# Mutations at the interface between an antibody Fv and a HalOD1 protein

The target is the HalOD1 output domain-containing protein from Halorientalis.

Target sequence: MNTIKERQRPVQPTDAVVRAVASVRDVDPVDLNRPLFMAVDPDALDRLFESRADGLSVTFRYHGHDVEVRSDLTVVVDGTAVEPER

Starting Fv, numbered sequentially along each chain: VH: QVQLVQSGAEVKKPGASVKVSCKASGYTFTDYLINWVRQATGQGLEWMGGMFAGDGYAGYAQKFQGRVTMTTNTAISTAYMELSSLRSEDTAVYYCVRTNFLYEGGYYSGYFGPWGQGTLVTVSS VL: QSVLTQPPSASGTPGQRVTISCSGSSSKTVLYGVSWYQQLPGTAPKLLIYSNNKRPSGVPDRFSGSKSGTSASLAIGGLQSEDEADYYCAALDDYKRPYFVFGGGTRLTVL

Predicted starting complex, target first:
């Protein structure tokens, strides 16, 4: 397991979701053992948010949680907005 | 330490079925995919299918659709693979193996380990 | 569904560098990280490389991996007699499902 943070790309919806759920579960994102593709097409999710800045919200279940991604990339897990892991 | 221990060797006749078990220890069984991979003598590795232990979701290689069933008993951390309508060409060592997933740079990647010790299934008349 | 193609054999002499290729049948096959396995006779496979180019603890740094498009390579530098083995690549076939494929395997002979 690698605990040292590497340089990150700009935040995308898929990154925001994975980090939010990892934070709620108190693990590093690289240690999540249930890939996002089992819940939603991650490329489709990222593309959906590329050209839309307002009003968009996507909900799905992931890793046993209810997840909502809002247009500002705020992620709500089980009804509570979650600060992304830093 | 993570361990996968498989049931013993089996000898079967053509047309029969075989069910191989794989008992996991040293990790949270329901958080990982368990795969079955076989290898005939002198041949390559062949992925047969995999299953998330916790929710029962399974994916099978097209070659084995209709003949293979993968199940789990989460109370005893054990996975099972059943292969029916056996043929002589099903003679192989059957491995169970855990998938490890990583999320990096916007992509999931997966790799195998640890492996079970293998179970020889011999199909002969 | 997808096929990973490896040369059936490779060879080298001690101290040389050998590469083993792994090619996918479509541009999507290698998207989710290639892993490489060494199999010595009579044993289960052993992980050498994951995520295209990462080494787990305990694997010597003379083993390295790379990826370009639908193609991946395992390189073995400073070849040793104990490197004589079968080598397999594997990857996720479809990111929507937990489907994996193995390459056909490469038998490496150390001359």
């Amino acid at each position: 397991m690698n605990t040292i943070k590497e340089r990150q790309r700009p935040v995308q919806p898929t990154d925001a979701v994975v980090r939010a759920v990892a934070s709620v579960r108190d693990v590093d994102p690289v240690d999540l053992n249930r890939p996002l593709f089992m819940a939603v097409d991650p490329d489709a999710l990222d593309r959906l948010f590329e050209s839309r800045a307002d009003g968009l919200s996507v909900t799905f279940r992931y890793h046993g949680h209810d997840v909502e991604v809002r247009s500002d990339l705020t992620v709500v897990v089980d009804g509570t907005a979650v600060e992304p892991e830093r | 330490q993570v361990q996968l221990v498989q049931s013993g060797a089996e000898v079967k006749k053509p047309g029969a079925s075989v069910k191989v078990s794989c008992k996991a220890s040293g990790y949270t069984f329901t958080d990982y995919l368990i795969n079955w991979v076989r290898q005939a003598t002198g041949q390559g590795l062949e992925w047969m299918g995999g299953m998330f232990a916790g929710d029962g979701y399974a994916g099978y290689a097209q070659k084995f659709q209709g003949r293979v069933t993968m199940t789990t008993n989460t109370a005893i951390s054990t996975a099972y693979m059943e292969l029916s309508s056996l043929r002589s060409e099903d003679t192989a060592v059957y491995y169970c193996v855990r998938t490890n997933f990583l999320y990096e740079g916007g992509y999931y990647s997966g790799y195998f380990g640890p492996w079970g010790q293998g179970t020889l299934v011999t199909v002969s008349s | 569904q997808s096929v990973l193609t490896q040369p059936p054999s490779a060879s080298g002499t001690p101290g040389q560098r050998v590469t083993i290729s792994c090619s996918g049948s479509s541009s999507k096959t290698v998207l989710y990280g290639v892993s490489w396995y060494q199999q010595l006779p009579g044993t289960a496979p052993k992980l050498l490389i994951y995520s295209n180019n990462k080494r787990p603890s305990g694997v010597p740094d003379r083993f390295s991996g790379s990826k370009s498009g639908t193609s991946a390579s395992l390189a073995i530098g400073g070849l040793q007699s104990e490197d004589e083995a079968d080598y397999y690549c594997a990857a996720l076939d479809d990111y929507k499902r937990p489907y994996f494929v193995f390459g056909g395997g490469t038998r490496l002979t150390v001359l």

All structures and binding effects described here are computational predictions, not measurements.

## CDR-H1, CDR-H3 and CDR-L3

Relative to the starting design, VH Y32T + VL Y95E weakens the predicted association with the target. Both mutations remove an aromatic ring, but neither design can be placed reliably on the target, so the loss cannot be traced to a contact.

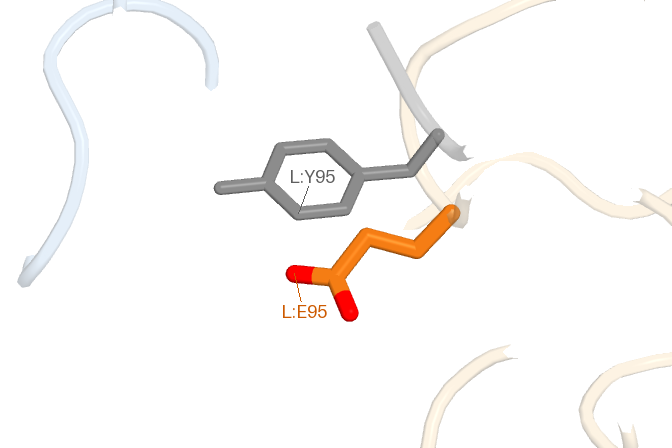
VL Y95E, with the old binder superposed on the new pose, the old side chain gray and the new orange; target residues, otherwise blue, are too distant to appear. Throughout, dashed lines are the polar contacts of just the one model drawn; the text counts only contacts that most of the models share.

In the VH F101W variant, modelled binding is about as strong as in the starting design, which remains the incumbent. The CDR-H3 side chain grows but stays aromatic, and the binding mode is still uncertain.

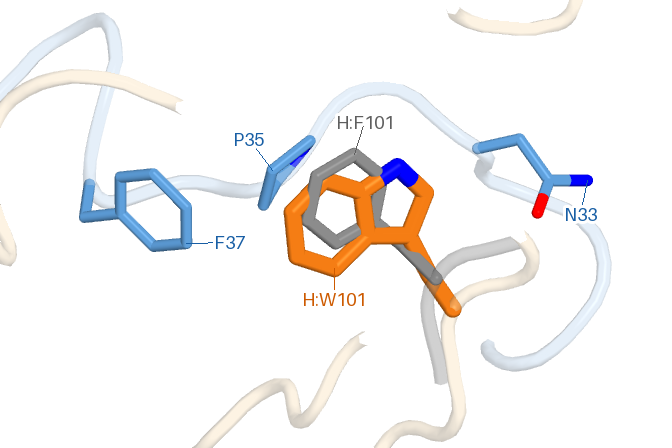
VH F101W with target Asn33, Pro35 and Phe37.

The next step assesses VL Y95M, whose predicted binding is on par with the incumbent's. No dependable pose emerges, though this CDR-L3 ring appears dispensable. The mutation is not retained.

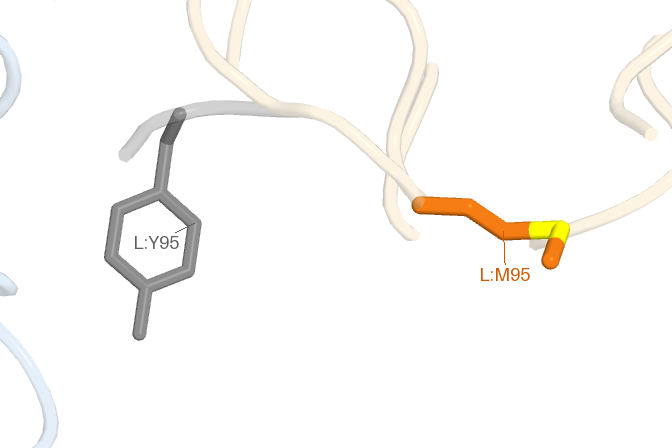
VL Y95M, with the old binder superposed on the new pose and no target residue near enough to draw.

In the modelled complex, VH F101M binds less favorably than the incumbent and is dropped. Since tryptophan is tolerated, the position may prefer a ring to a flexible chain, although the geometry remains unresolved.

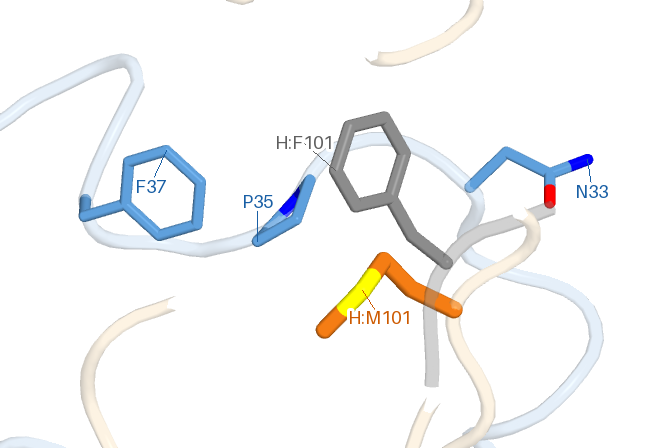
VH F101M with target Asn33, Pro35 and Phe37.

The affinity of VH D31Y + L102F is expected to sink below the incumbent's. The two added rings yield no trustworthy pose from which to explain the decline, and the starting design stands.

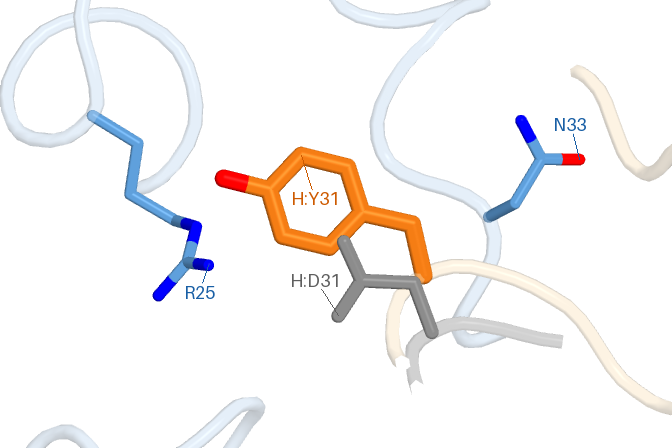
VH D31Y with target Arg25 and Asn33.

Relative to the incumbent, VH Y108W strengthens the predicted association and is carried forward. Where the tyrosine design has no reliable placement, VH Trp108 lies against target Val18, Leu32, Arg34, Pro35 and Phe37. Its broad indole plausibly covers this largely nonpolar patch better than a phenol can, giving CDR-H3 an anchor.

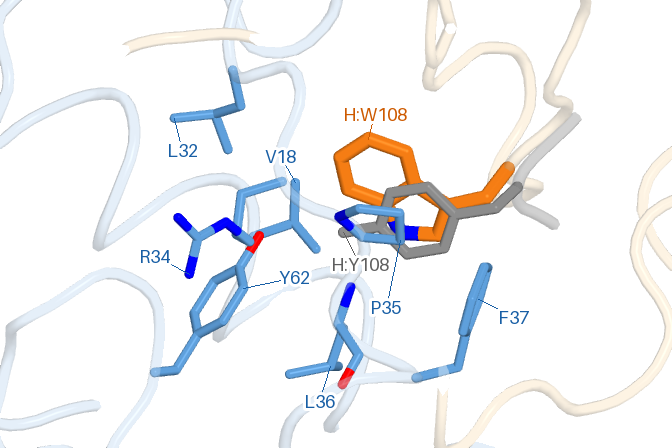
VH Y108W with target Val18, Leu32, Arg34, Pro35, Leu36, Phe37 and Tyr62.

## CDR-H2 and the surrounding loops

In the VH D55W + VH W108F + VL K96R variant, predicted binding is far weaker than in the incumbent, which is kept. Beforehand, VH Asp55 forms a salt bridge with target Arg34, VH Trp108 covers its patch, and VL Lys96 grazes target Phe37, Met38 and Asp41. Afterwards, the pose is no longer credible. Losing the charge pair and shrinking the anchor are both plausible causes, but this step cannot separate the three mutations.

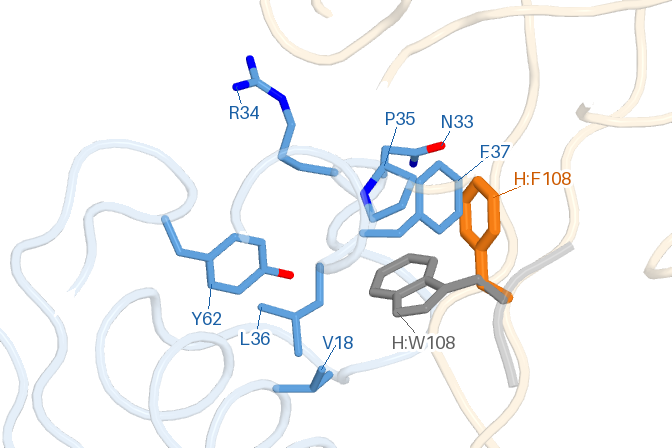
VH W108F, superposed on the earlier design's pose, with target Val18, Asn33, Arg34, Pro35, Leu36, Phe37 and Tyr62.

For VH D31S + Y32D + Y57I, computed binding is far weaker than the incumbent's, and the set is discarded. In the incumbent, VH Tyr32 rests on target Asn33, which VH Asp31 only brushes, while VH Tyr57 meets target Met38. The variant has no well-defined placement, perhaps because two aromatic surfaces disappear together.

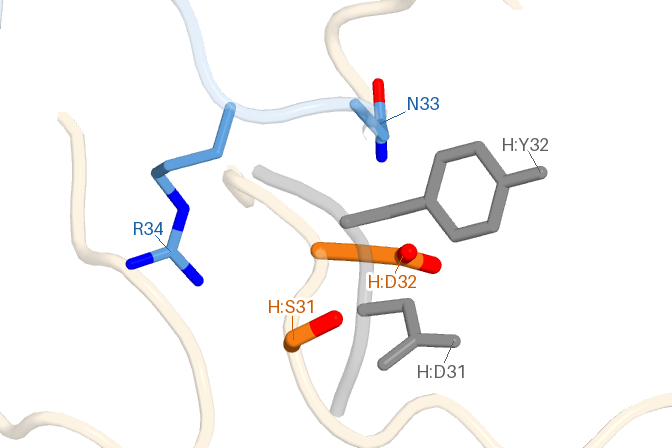
VH D31S + Y32D with target Asn33 and Arg34.

In the modelled complex, VH F52Y + L102K binds far more favorably and becomes the incumbent. VH Tyr52 preserves the phenylalanine's packing against target Arg34 and Met38 and adds a hydrogen bond to the backbone of target Asn33. VH Lys102 touches target Val30, as the leucine does, but also forms a salt bridge with target Asp31. Nearby, VH Glu104 gains contact with the same valine. Each mutation adds a polar interaction without sacrificing packing, which probably explains their joint benefit.

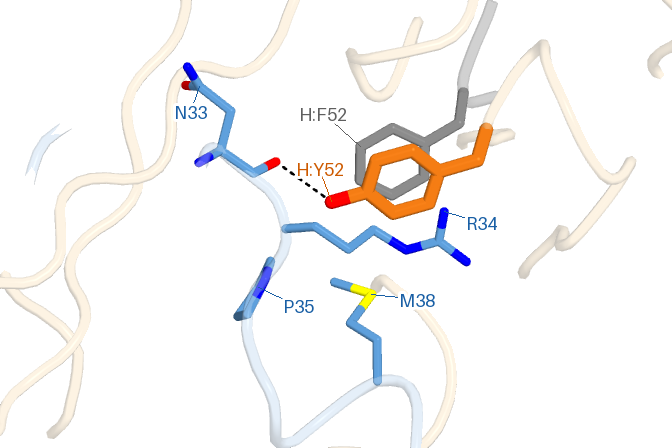
VH F52Y with target Asn33, Arg34, Pro35 and Met38.

The affinity of VH G106Y + VL Y95S is expected to stay about level with the incumbent's, and the pair is not adopted. VH Gly106 and VL Tyr95 only skim target Asp15 and Phe37, respectively, and neither replacement finds a lasting partner. Changes elsewhere may cancel out. VH Tyr103 gains a backbone hydrogen bond with target Val30 and VL Lys96 reaches target Asp41, while VH Phe101, VH Glu104 and VL Tyr32 lose packing against target Met38, Val30 and Phe37, respectively.

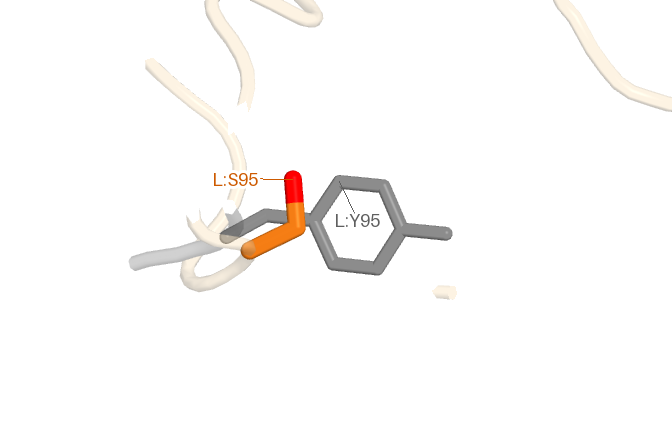
VL Y95S, with no target residue near enough to draw.

Relative to the incumbent, VH G54E + VL K96R + VL P98G strengthens the predicted association, and all three mutations are carried forward. Whereas VH Gly54 makes no stable contact, the glutamate forms salt bridges with target Arg25 and Arg34, and both hydrogen-bonds to and lies against target His63. VL Arg96 turns the lysine's glancing contact with target Phe37 into a hydrogen bond to that residue's backbone, and also meets target Asp41. VL Gly98 surrenders most of the proline's contact with target Met38, while VH Phe101 gains contact with target Phe37. An acid facing two arginines is an attractive explanation, but the gain belongs to the set.

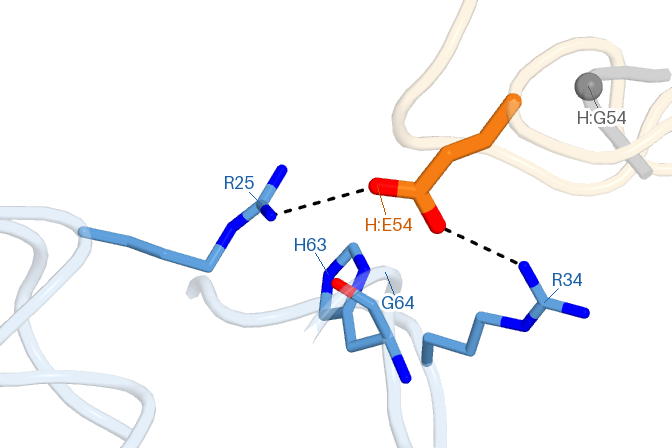
VH G54E with target Arg25, Arg34, His63 and Gly64.

In the VH Y52Q variant, predicted binding is far weaker than in the incumbent, so the tyrosine stays. Glutamine still touches target Arg34 but loses target Met38 and the hydrogen bond to the backbone of target Asn33. Neighboring residues find some new contacts, yet VH Asp31 loses its salt bridge with target Arg25, VH Tyr32 its hydrogen bond to target Asn33, and VH Glu54 its packing against target His63. Polarity alone seems insufficient: the ring probably both supplies surface and positions the hydroxyl.

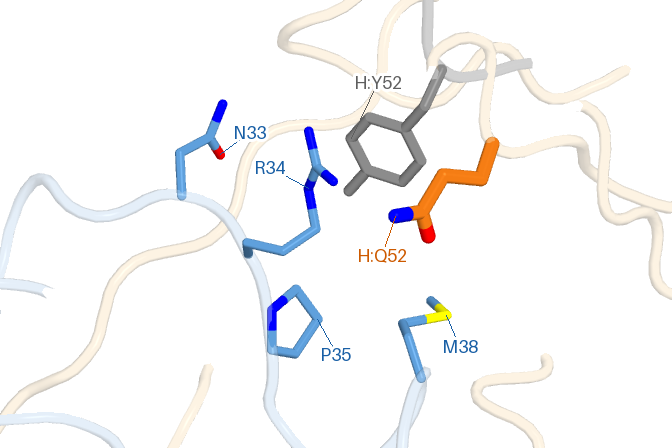
VH Y52Q with target Asn33, Arg34, Pro35 and Met38.

## The loops around target Asn33

The next step assesses VH F101W + VL D94G, whose predicted binding is weaker than the incumbent's. The tryptophan keeps the phenylalanine's backbone hydrogen bond to target Asn33 and its packing against target Asn33, Pro35 and Phe37, but loses target Met38. VL position 94 has no persistent contact in either design, yet its loop changes partners. VL Tyr95 and Arg96 release target Phe37, the arginine also leaves target Asp41, and VL Arg97 engages both. The pair is rejected.

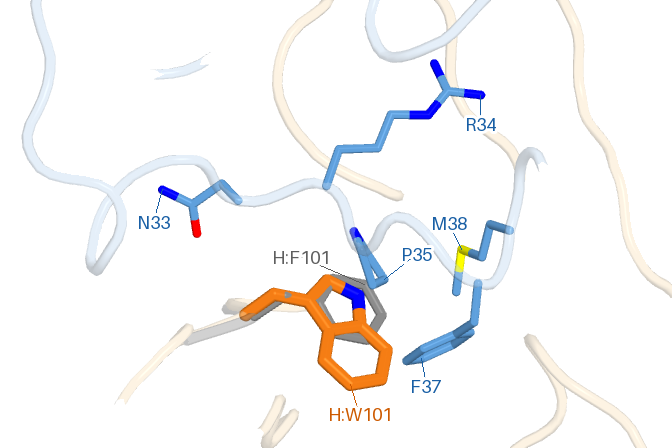
VH F101W with target Asn33, Arg34, Pro35, Phe37 and Met38.

In the modelled complex, VH F101W alone binds about as favorably as the incumbent and is not retained. The residue loses target Met38 and its hydrogen bond to target Asn33, while target Val30 exchanges packing with VH Lys102 for a backbone hydrogen bond with VH Tyr103. This result implicates VL D94G in the preceding decline, possibly because glycine loosens CDR-L3.

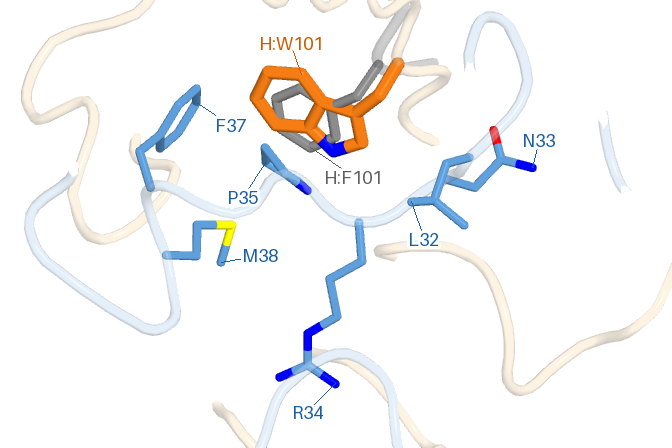
VH F101W with target Leu32, Asn33, Arg34, Pro35, Phe37 and Met38.

The affinity of VH L33M + F101W + G106Y is expected to remain roughly level, leaving the incumbent in place. VH positions 33 and 106 lack consistent target contacts before and after, and the tryptophan reproduces the phenylalanine's interactions except with target Met38. New hydrogen bonds from VH Glu54 and Tyr103 to the backbones of target Gly64 and Val30, respectively, may offset packing lost by VH Glu104 and VL Tyr32.

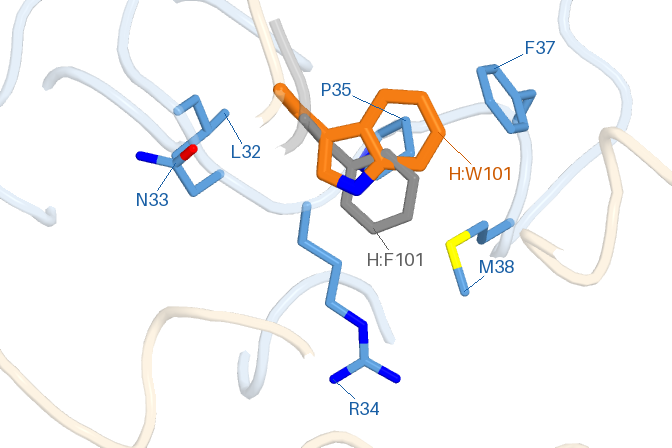
VH F101W with target Leu32, Asn33, Arg34, Pro35, Phe37 and Met38.

Relative to the incumbent, VH D31N + Y32L + Y52Q greatly weakens the predicted association and is discarded. VH Asn31 trades a salt bridge with target Arg25 for a backbone hydrogen bond to target Arg34. VH Leu32 loses the tyrosine's hold on target Asn33, and VH Gln52 retains only target Met38. VH Asp55, VH Tyr57 and VL Arg96 also lose interactions. Because VH Y52Q is very costly alone, the effect of its companions remains uncertain.

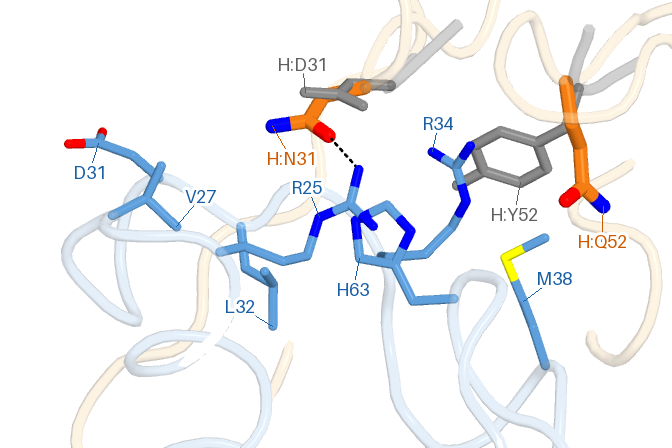
VH D31N + Y52Q with target Arg25, Val27, Asp31, Leu32, Arg34, Met38 and His63.

## The interface as a whole

The best design carries VH F52Y + G54E + L102K + Y108W and VL K96R + P98G. It is predicted to bind far better than the starting Fv, through a confidently modelled interface.

Final design: VH: QVQLVQSGAEVKKPGASVKVSCKASGYTFTDYLINWVRQATGQGLEWMGGMYAEDGYAGYAQKFQGRVTMTTNTAISTAYMELSSLRSEDTAVYYCVRTNFKYEGGYWSGYFGPWGQGTLVTVSS VL: QSVLTQPPSASGTPGQRVTISCSGSSSKTVLYGVSWYQQLPGTAPKLLIYSNNKRPSGVPDRFSGSKSGTSASLAIGGLQSEDEADYYCAALDDYRRGYFVFGGGTRLTVL

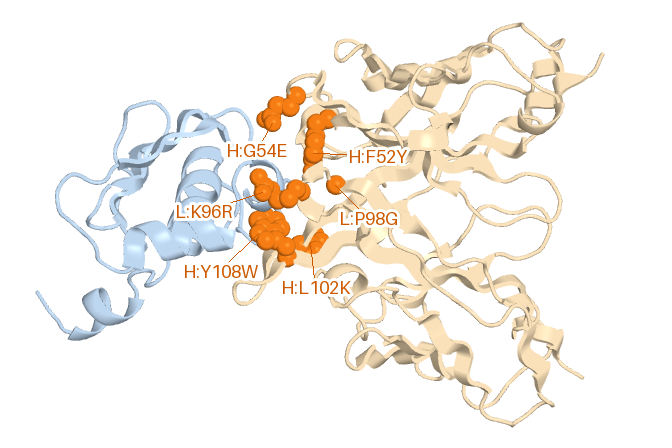
The whole final complex, with the target pale blue, the binder pale orange and side chains that differ from the start as orange spheres.

The predictions favor aromatic packing along the target stretch from Leu32 to Met38. This calls for tryptophan at VH 108, tyrosine at VH 52, and phenylalanine or tryptophan at VH 101. VH Tyr32 and Tyr57 add further surface, while VL Tyr32, Leu92 and the more replaceable Tyr95 gather around target Phe37.

Around this core, the favored design matches the target's charges and polar groups. Acids at VH 31, 54 and 55 face the patch formed by target Arg25 and Arg34, and lysine at VH 102 faces target Asp31. VH Tyr103 hydrogen-bonds to target Asp15, and VL Arg96 to the backbone of target Phe37.

The predictions disfavor glutamine at VH 52, combined changes that strip interface rings and charges, probably glycine at VL 94 and, at least in the starting design, methionine at VH 101. Side-chain changes at VH 33 and 106, which scarcely reach the target, bring no predicted gain in the combinations tried.